# Side-chain substitutions in a minibinder against a 2-hydroxyacid dehydrogenase domain protein

This site posed a problem of mixed chemistry: a binder had to cover scattered nonpolar patches, accommodate the mostly acidic charges around them, and find partners for exposed backbone. The target was a eukaryotic D-isomer specific 2-hydroxyacid dehydrogenase catalytic domain-containing protein, and the binder was an 80-residue minibinder with two helices.

Target sequence: MTGKQEVLVFGEIRHAKRSFEELKERYEFKEFNSTKNDFLLEATTKYENVVAILLAHGADQIIDKFDTETLDALSPAVNVILVIGNASELVDVKAATENGVFVADTSTNSQLTEEEIEQTILENLDFALITGVPKNPVNEIEKVSEAAANKTTDIVASTSELNELDYSDIQITI

Starting binder sequence: SEKEERRKEIEKEIDLILEGFRSVNRVYRILQREIQNLEAEGSSEENKKKVKSREEEIEELKKARDKLKEMKKEKLDMLQ

Backbone model:
Amino acid sequence: MTGKQEVLVFGEIRHAKRSFEELKERYEFKEFNSTKNDFLLEATTKYENVVAILLAHGADQIIDKFDTETLDALSPAVNVILVIGNASELVDVKAATENGVFVADTSTNSQLTEEEIEQTILENLDFALITGVPKNPVNEIEKVSEAAANKTTDIVASTSELNELDYSDIQITI
Amino acid sequence: SEKEERRKEIEKEIDLILEGFRSVNRVYRILQREIQNLEAEGSSEENKKKVKSREEEIEELKKARDKLKEMKKEKLDMLQ
């Protein structure tokens, strides 16, 4: 609609509200407040153009964890998940790596205020939306292995056959 | 009942369609990373051909995703 890059937000920014409002002028933020089953259903349509996920305060009350099933459901446009707090509590980081999704969280430093922590993650979100890679990710995205490339070829062949099938006869194998 | 059994069949078909979306998305991301890696290696004619081949595969995946969206809509409409 606006041509802005879209960010899906779980939870809320409690303190750095001015910084957040400045980002809303450049990016579109969509809030998710429903169930995992609704997310899995909606990710392919309503959230298909989302490019980043922000897990803010209270995100754990909305979704227990971004596990393999949830990460596999994300639009291919999603390159990054940003987490306020400890990423390993909300994201299966190994599964994110296998899906080519960068994960970054906040360093806990006893000298940072809650506002400064939120400002840090919002600045990192802005950086990641501009560059495609967050600062200080907790994971590294490696090149596709030969084994993964062979599996990719099989899946592409299966999807090409799907493009030729009648709508009533669909079977997709992973 | 026959109505309840029919709804279960439609819901199973929707689950299969959703698995298809997840499979397509994962392959799509793999191909995007391969293109990024090839472009980082340089702009040789060999790498340009490899990038073009992967872009063509991504276009096939986009078509499959669009078909899956149509099928999902049809199945959801049947549950109305």

All structures and outcomes were computed, not measured by experiment. Each design was built on and compared with the reference, meaning the best binder so far, initially the starting one. Substitutions always refer to the binder.

## Design 1: R26E/K69H/E74R

Binder R26 lay near the like charge of target K151. On helix 2, K69 formed a salt bridge with target E48, while E74 had no lasting contact.

The binder bearing R26E/K69H/E74R was predicted to engage the target less tightly than the reference did, and was dropped. No reliable binding arrangement emerged. Mostly neutral histidine may have weakened the salt bridge, though its effect was not isolated.

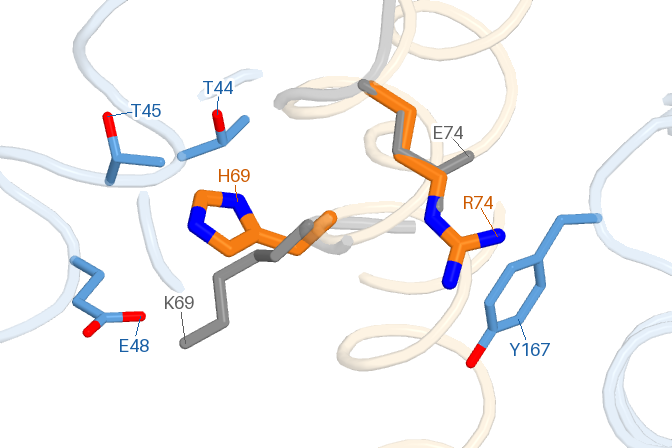
K69H and E74R laid onto the reference pose near target T44, T45, E48 and Y167, with old side chains gray, new ones orange and target residues blue. The close-ups each come from a single predicted structure, whose polar contacts are dashed; some don't hold up in repeat predictions, and the text doesn't count them.

## Design 2: R22V/Y28S/M71S

Binder R22 rested against target E69, D72 and A73, binder Y28 against target P76, and binder M71 against target I170.

When R22V/Y28S/M71S was introduced, the computed verdict for binding was impairment, so the reference stayed. The variant could not be placed with confidence. All three side chains became shorter, plausibly leaving target surface uncovered.

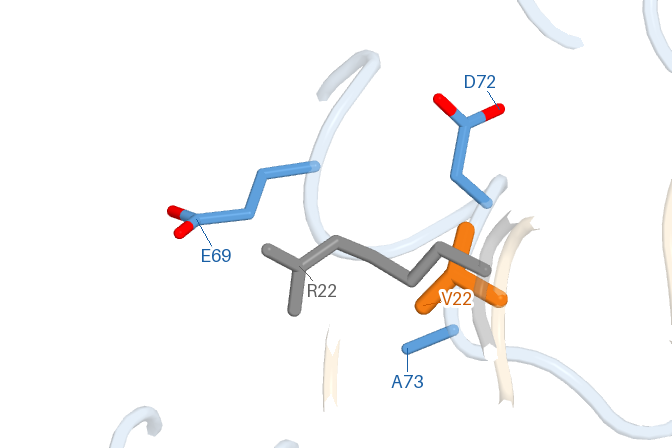
R22V overlaid on the reference pose beside target E69, D72 and A73.

## Design 3: G20Q/R22M/E70K

Binder G20 grazed target I172, binder R22 lay against the acidic target residues E69 and D72, and binder E70 had no steady partner.

Against the reference, G20Q/R22M/E70K was predicted to leave a poorer binder, and was set aside. Its placement was uncertain. Losing the positive charge at binder position 22 was one possible cause, crowding at position 20 another.

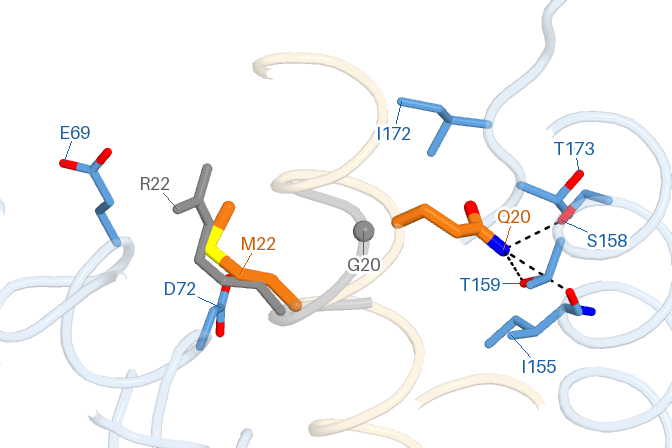
R22M and G20Q with target residues including E69, D72, I155 and I172.

## Design 4: E57N

Binder E57, on helix 2, leaned on target V156.

With E57N, the modelled complex seemed more loosely bound, and the reference was retained. No dependable structure showed why. Asparagine is shorter than glutamate and uncharged, so either reach or charge may have mattered in this background.

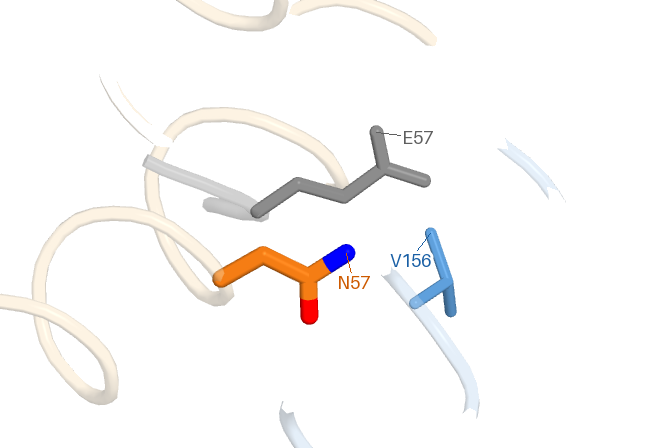
E57N beside target V156.

## Design 5: S23I

Binder S23, on helix 1, only brushed target I155 and I174.

The binder bearing S23I was predicted to hold the target less tightly than the reference did, and was not kept. Its contacts could not be established, leaving it unclear why a nonpolar side chain fared worse near two isoleucines.

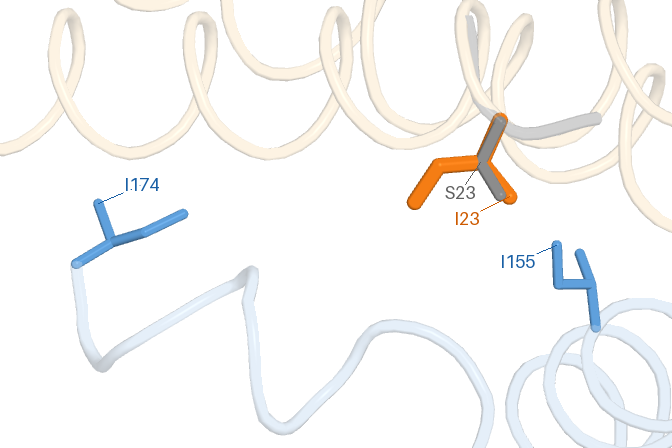
S23I beside target I155 and I174.

## Design 6: R26K/A64G/K72L

Binder R26 sat near target K151. Binder A64 touched target T159 and hydrogen-bonded through its backbone to target N163. Binder K72 lay along target L41, hydrogen-bonding to its backbone and to target T44.

The predicted verdict on R26K/A64G/K72L was impaired binding, and the reference stood. The geometry remained unresolved. Leucine cannot make lysine's side-chain hydrogen bonds, and glycine tends to destabilize helices, so either could have contributed.

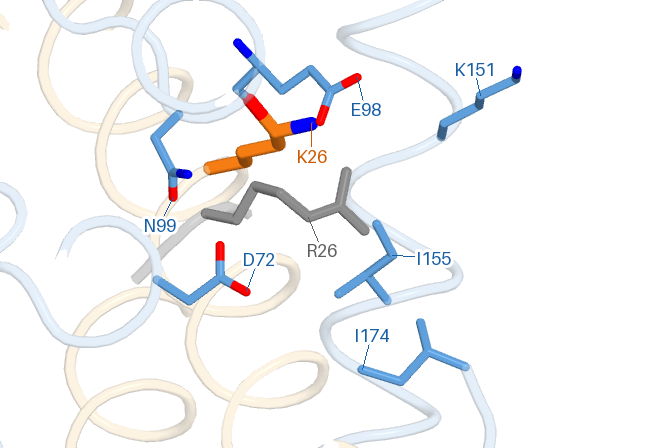
R26K with target residues including D72, N99, K151 and I155.

## Design 7: N25D/L68H/L76K

Binder N25 hydrogen-bonded to the backbone of target A73 and L74 and touched P76. Binder L68 met target L162, while binder L76 skimmed target L41.

Relative to the reference, N25D/L68H/L76K was expected to make a poorer binder, and was discarded. No convincing pose was found. Aspartate lacks asparagine's hydrogen-bond donor, and histidine is more polar than leucine, offering two possible explanations.

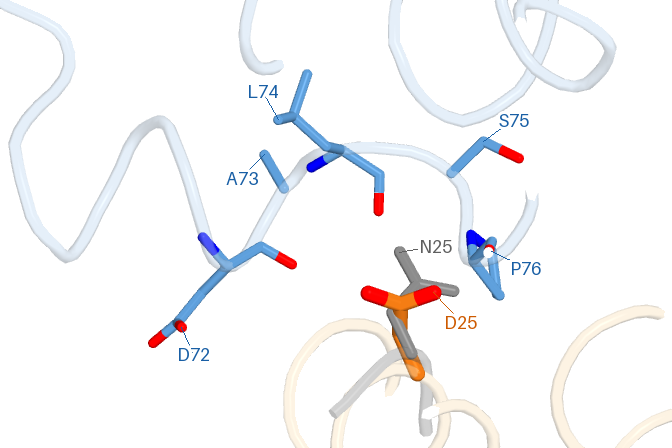
N25D laid onto the reference pose beside target D72, A73, L74, S75 and P76.

## Design 8: R22K/I30W/K72Y

Binder R22 contacted target E69, D72 and A73, binder I30 met target V144, and binder K72 hydrogen-bonded to target L41 and T44.

With R22K/I30W/K72Y, the computed complex appeared more loosely bound, so nothing was carried forward. The binder's position was doubtful. The bulky aromatic rings may have fitted poorly, but no single substitution could be blamed.

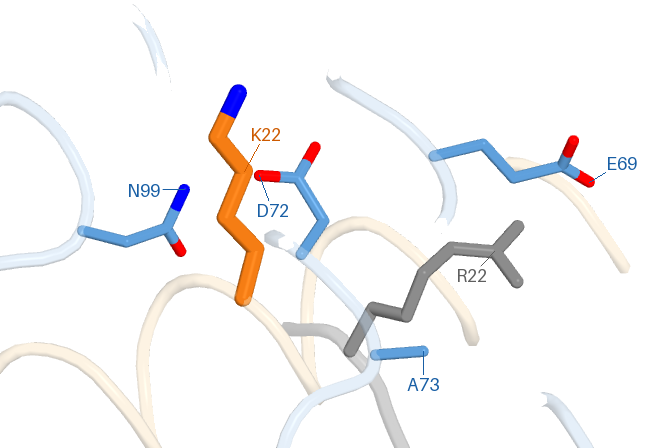
R22K with target E69, D72, A73 and N99.

## Design 9: R26K/E34S/E57N

Binder R26 lay close to target K151, while binder E34 and E57 rested on target V144 and V156, respectively.

The binder bearing R26K/E34S/E57N was predicted to engage the target far more tightly, and became the reference.

S34 and N57 kept their valine contacts, and K26 had no steady partner. Elsewhere, binder K50 gained a salt bridge with target E146, and binder R54 a hydrogen bond to target N150. Binder I30 shifted from target V144 to T152, and binder N25 lost its bonds to the target backbone.

Removing two carboxylates may have eased the approach to an acidic surface. Yet E57N alone had been unfavorable, so the credit belonged to the combination.

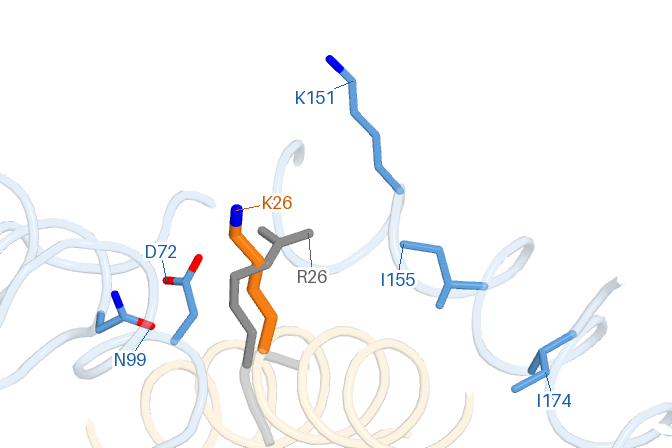
R26K with target D72, N99, K151, I155 and I174.

## Design 10: F21Q

The ring of binder F21, on helix 1, lay against target T44.

When F21Q was introduced, the computed verdict was weaker binding, and phenylalanine stayed. Q21 hydrogen-bonded to target T44, binder L18 reached target L40, and binder N25 regained the backbone of target L74, while binder K72 lost a hydrogen bond to target T45. The new contacts probably did not repay the loss of the ring's nonpolar packing.

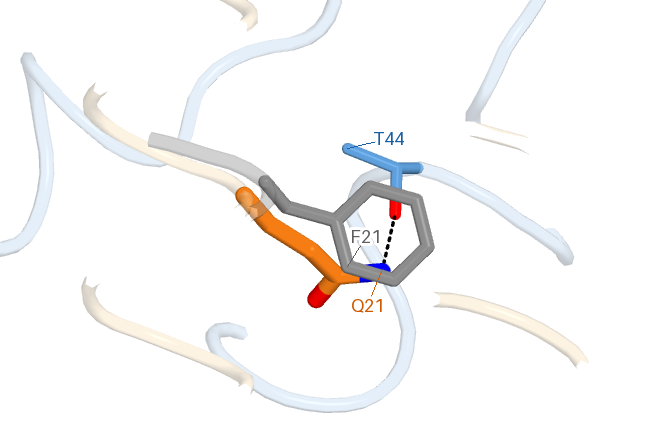
F21Q beside target T44.

## Design 11: L18I

Binder L18, on helix 1, made a hydrophobic contact with target L41.

Against the reference, L18I was predicted to leave a far poorer binder, and was rejected. No trustworthy arrangement remained. Isoleucine matches leucine in size but branches nearer the backbone, suggesting that shape mattered here beyond hydrophobicity.

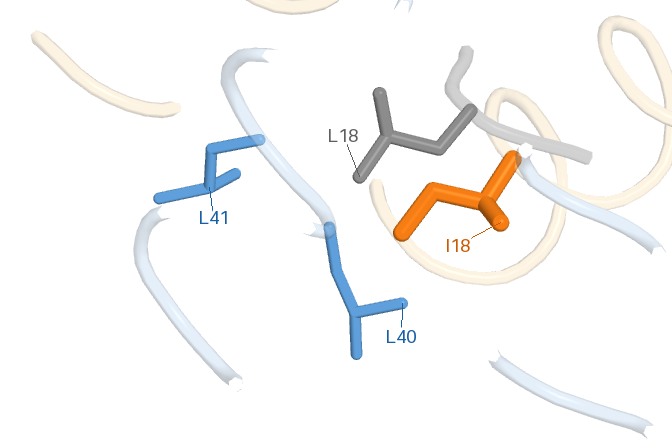
L18I beside target L40 and L41.

## Design 12: E70K

Binder E70, on helix 2, made no persistent target contact.

With E70K, the modelled complex seemed about as tightly bound, and the reference was unchanged. K70 also found no partner, which probably explained why charge reversal was tolerated. Binder A64 and M71 lost contact with target T159 and Y167, respectively, without evident cost.

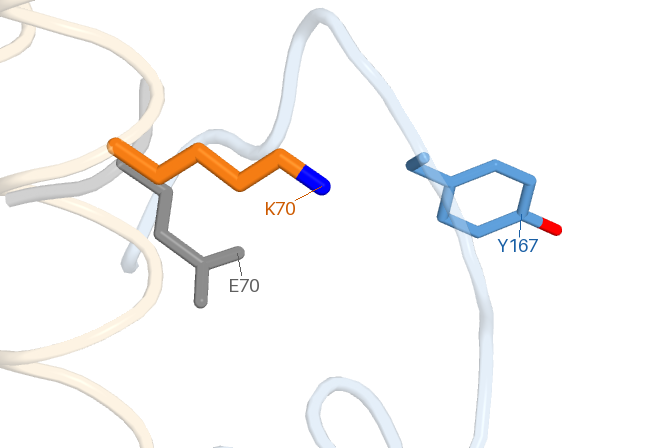
E70K with target Y167.

## Design 13: Y28E

Binder Y28, on helix 1, rested on P76 in a target loop.

The binder bearing Y28E was predicted to engage the target more tightly than the reference did, and replaced it. E28 still touched target P76. Nearby, binder N25 gained hydrogen bonds to target T44 and the backbone of A73 and L74, while binder L31 lost contact with target T152.

Glutamate may have preserved the proline contact with less bulk, letting N25 settle into place. The shorter serine had been tried only in combination, so its own effect was unknown.

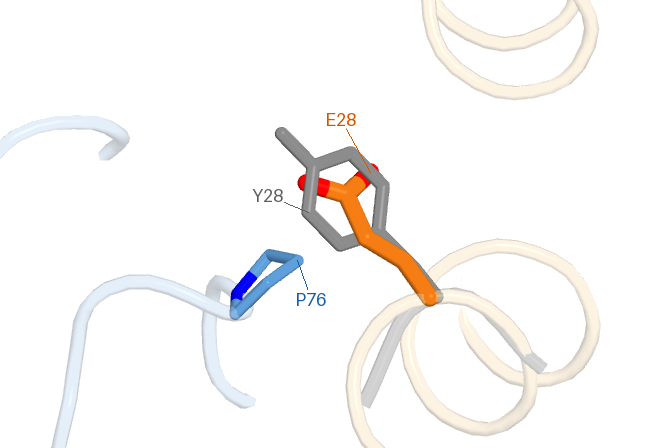
Y28E beside target P76.

## Design 14: S23I

In this reference, binder S23 lightly touched target I155.

This time, the predicted verdict on S23I was essentially no change, and serine stayed. I23 likewise only grazed target I155, apparently adding little packing. The contacts did not explain why the same substitution had been unfavorable in the starting binder.

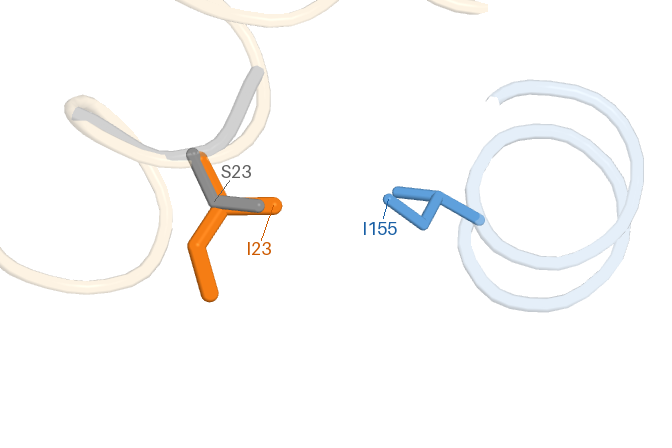
S23I beside target I155.

## Design 15: K67V

Binder K67, on helix 2, lay against target Y167.

Compared with the reference, K67V was predicted to leave binding about unchanged, and was not adopted. V67 just brushed target N163, and binder N25 lost its bond to the backbone of target A73. The lysine contact therefore seemed dispensable.

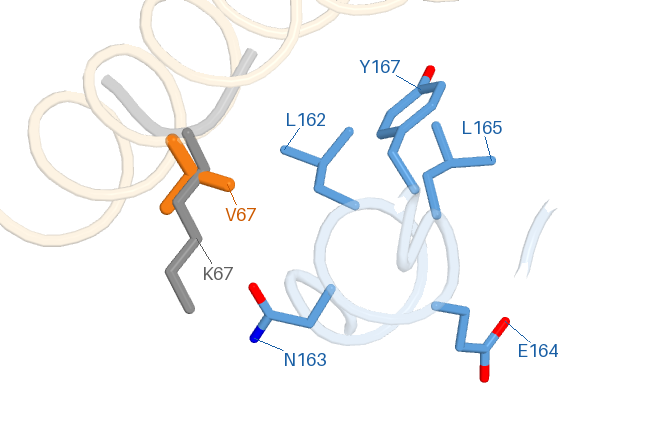
K67V with target L162, N163, E164, L165 and Y167.

## The binder bearing R26K/Y28E/E34S/E57N

Design 13 was the best overall, with far better predicted binding than the start and a confidently modelled interface.

Final binder sequence: SEKEERRKEIEKEIDLILEGFRSVNKVERILQRSIQNLEAEGSSEENKKKVKSREENIEELKKARDKLKEMKKEKLDMLQ

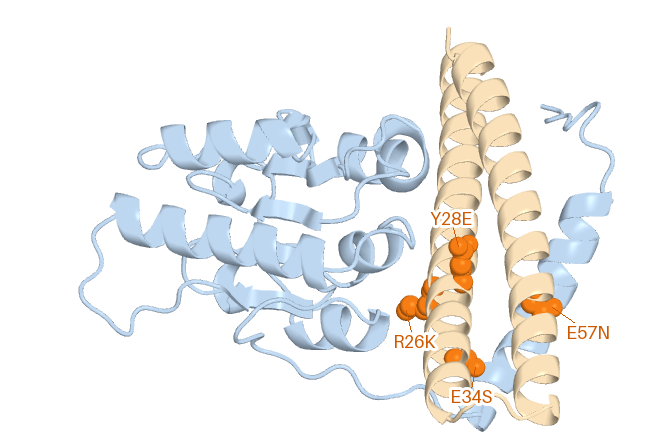
The whole final complex, with the target pale blue, the binder pale orange and side chains differing from the start as orange spheres.

## What the predictions favored

On binder helix 1, the predictions favored leucine at 18 against target L41 and phenylalanine at 21 against target T44. Glutamate was preferred to tyrosine at 28, beside an N25 amide that bonded to target backbone. Binder R29 and R33 also bonded to target backbone, although neither was varied.

Nonpolar binder residues V27, I30, L61, A64 and L68 covered the target's helical surface from T152 to L162. Basic side chains met the acids: binder K26 paired with target D72 in the final model, binder K50 and R54 with target E146, binder K69 with target E48, and binder K72 with target E42. These roles rested on modelled contacts rather than isolated substitutions. Smaller, neutral residues at binder positions 34 and 57 were favored as a set with K26.

The predictions argued against isoleucine at binder position 18, glutamine at 21, and E57N on its own. Combinations replacing binder R22, N25, K69 or K72 also fared worse, while the substitutions tried at 23, 67 and 70 offered no predicted gain.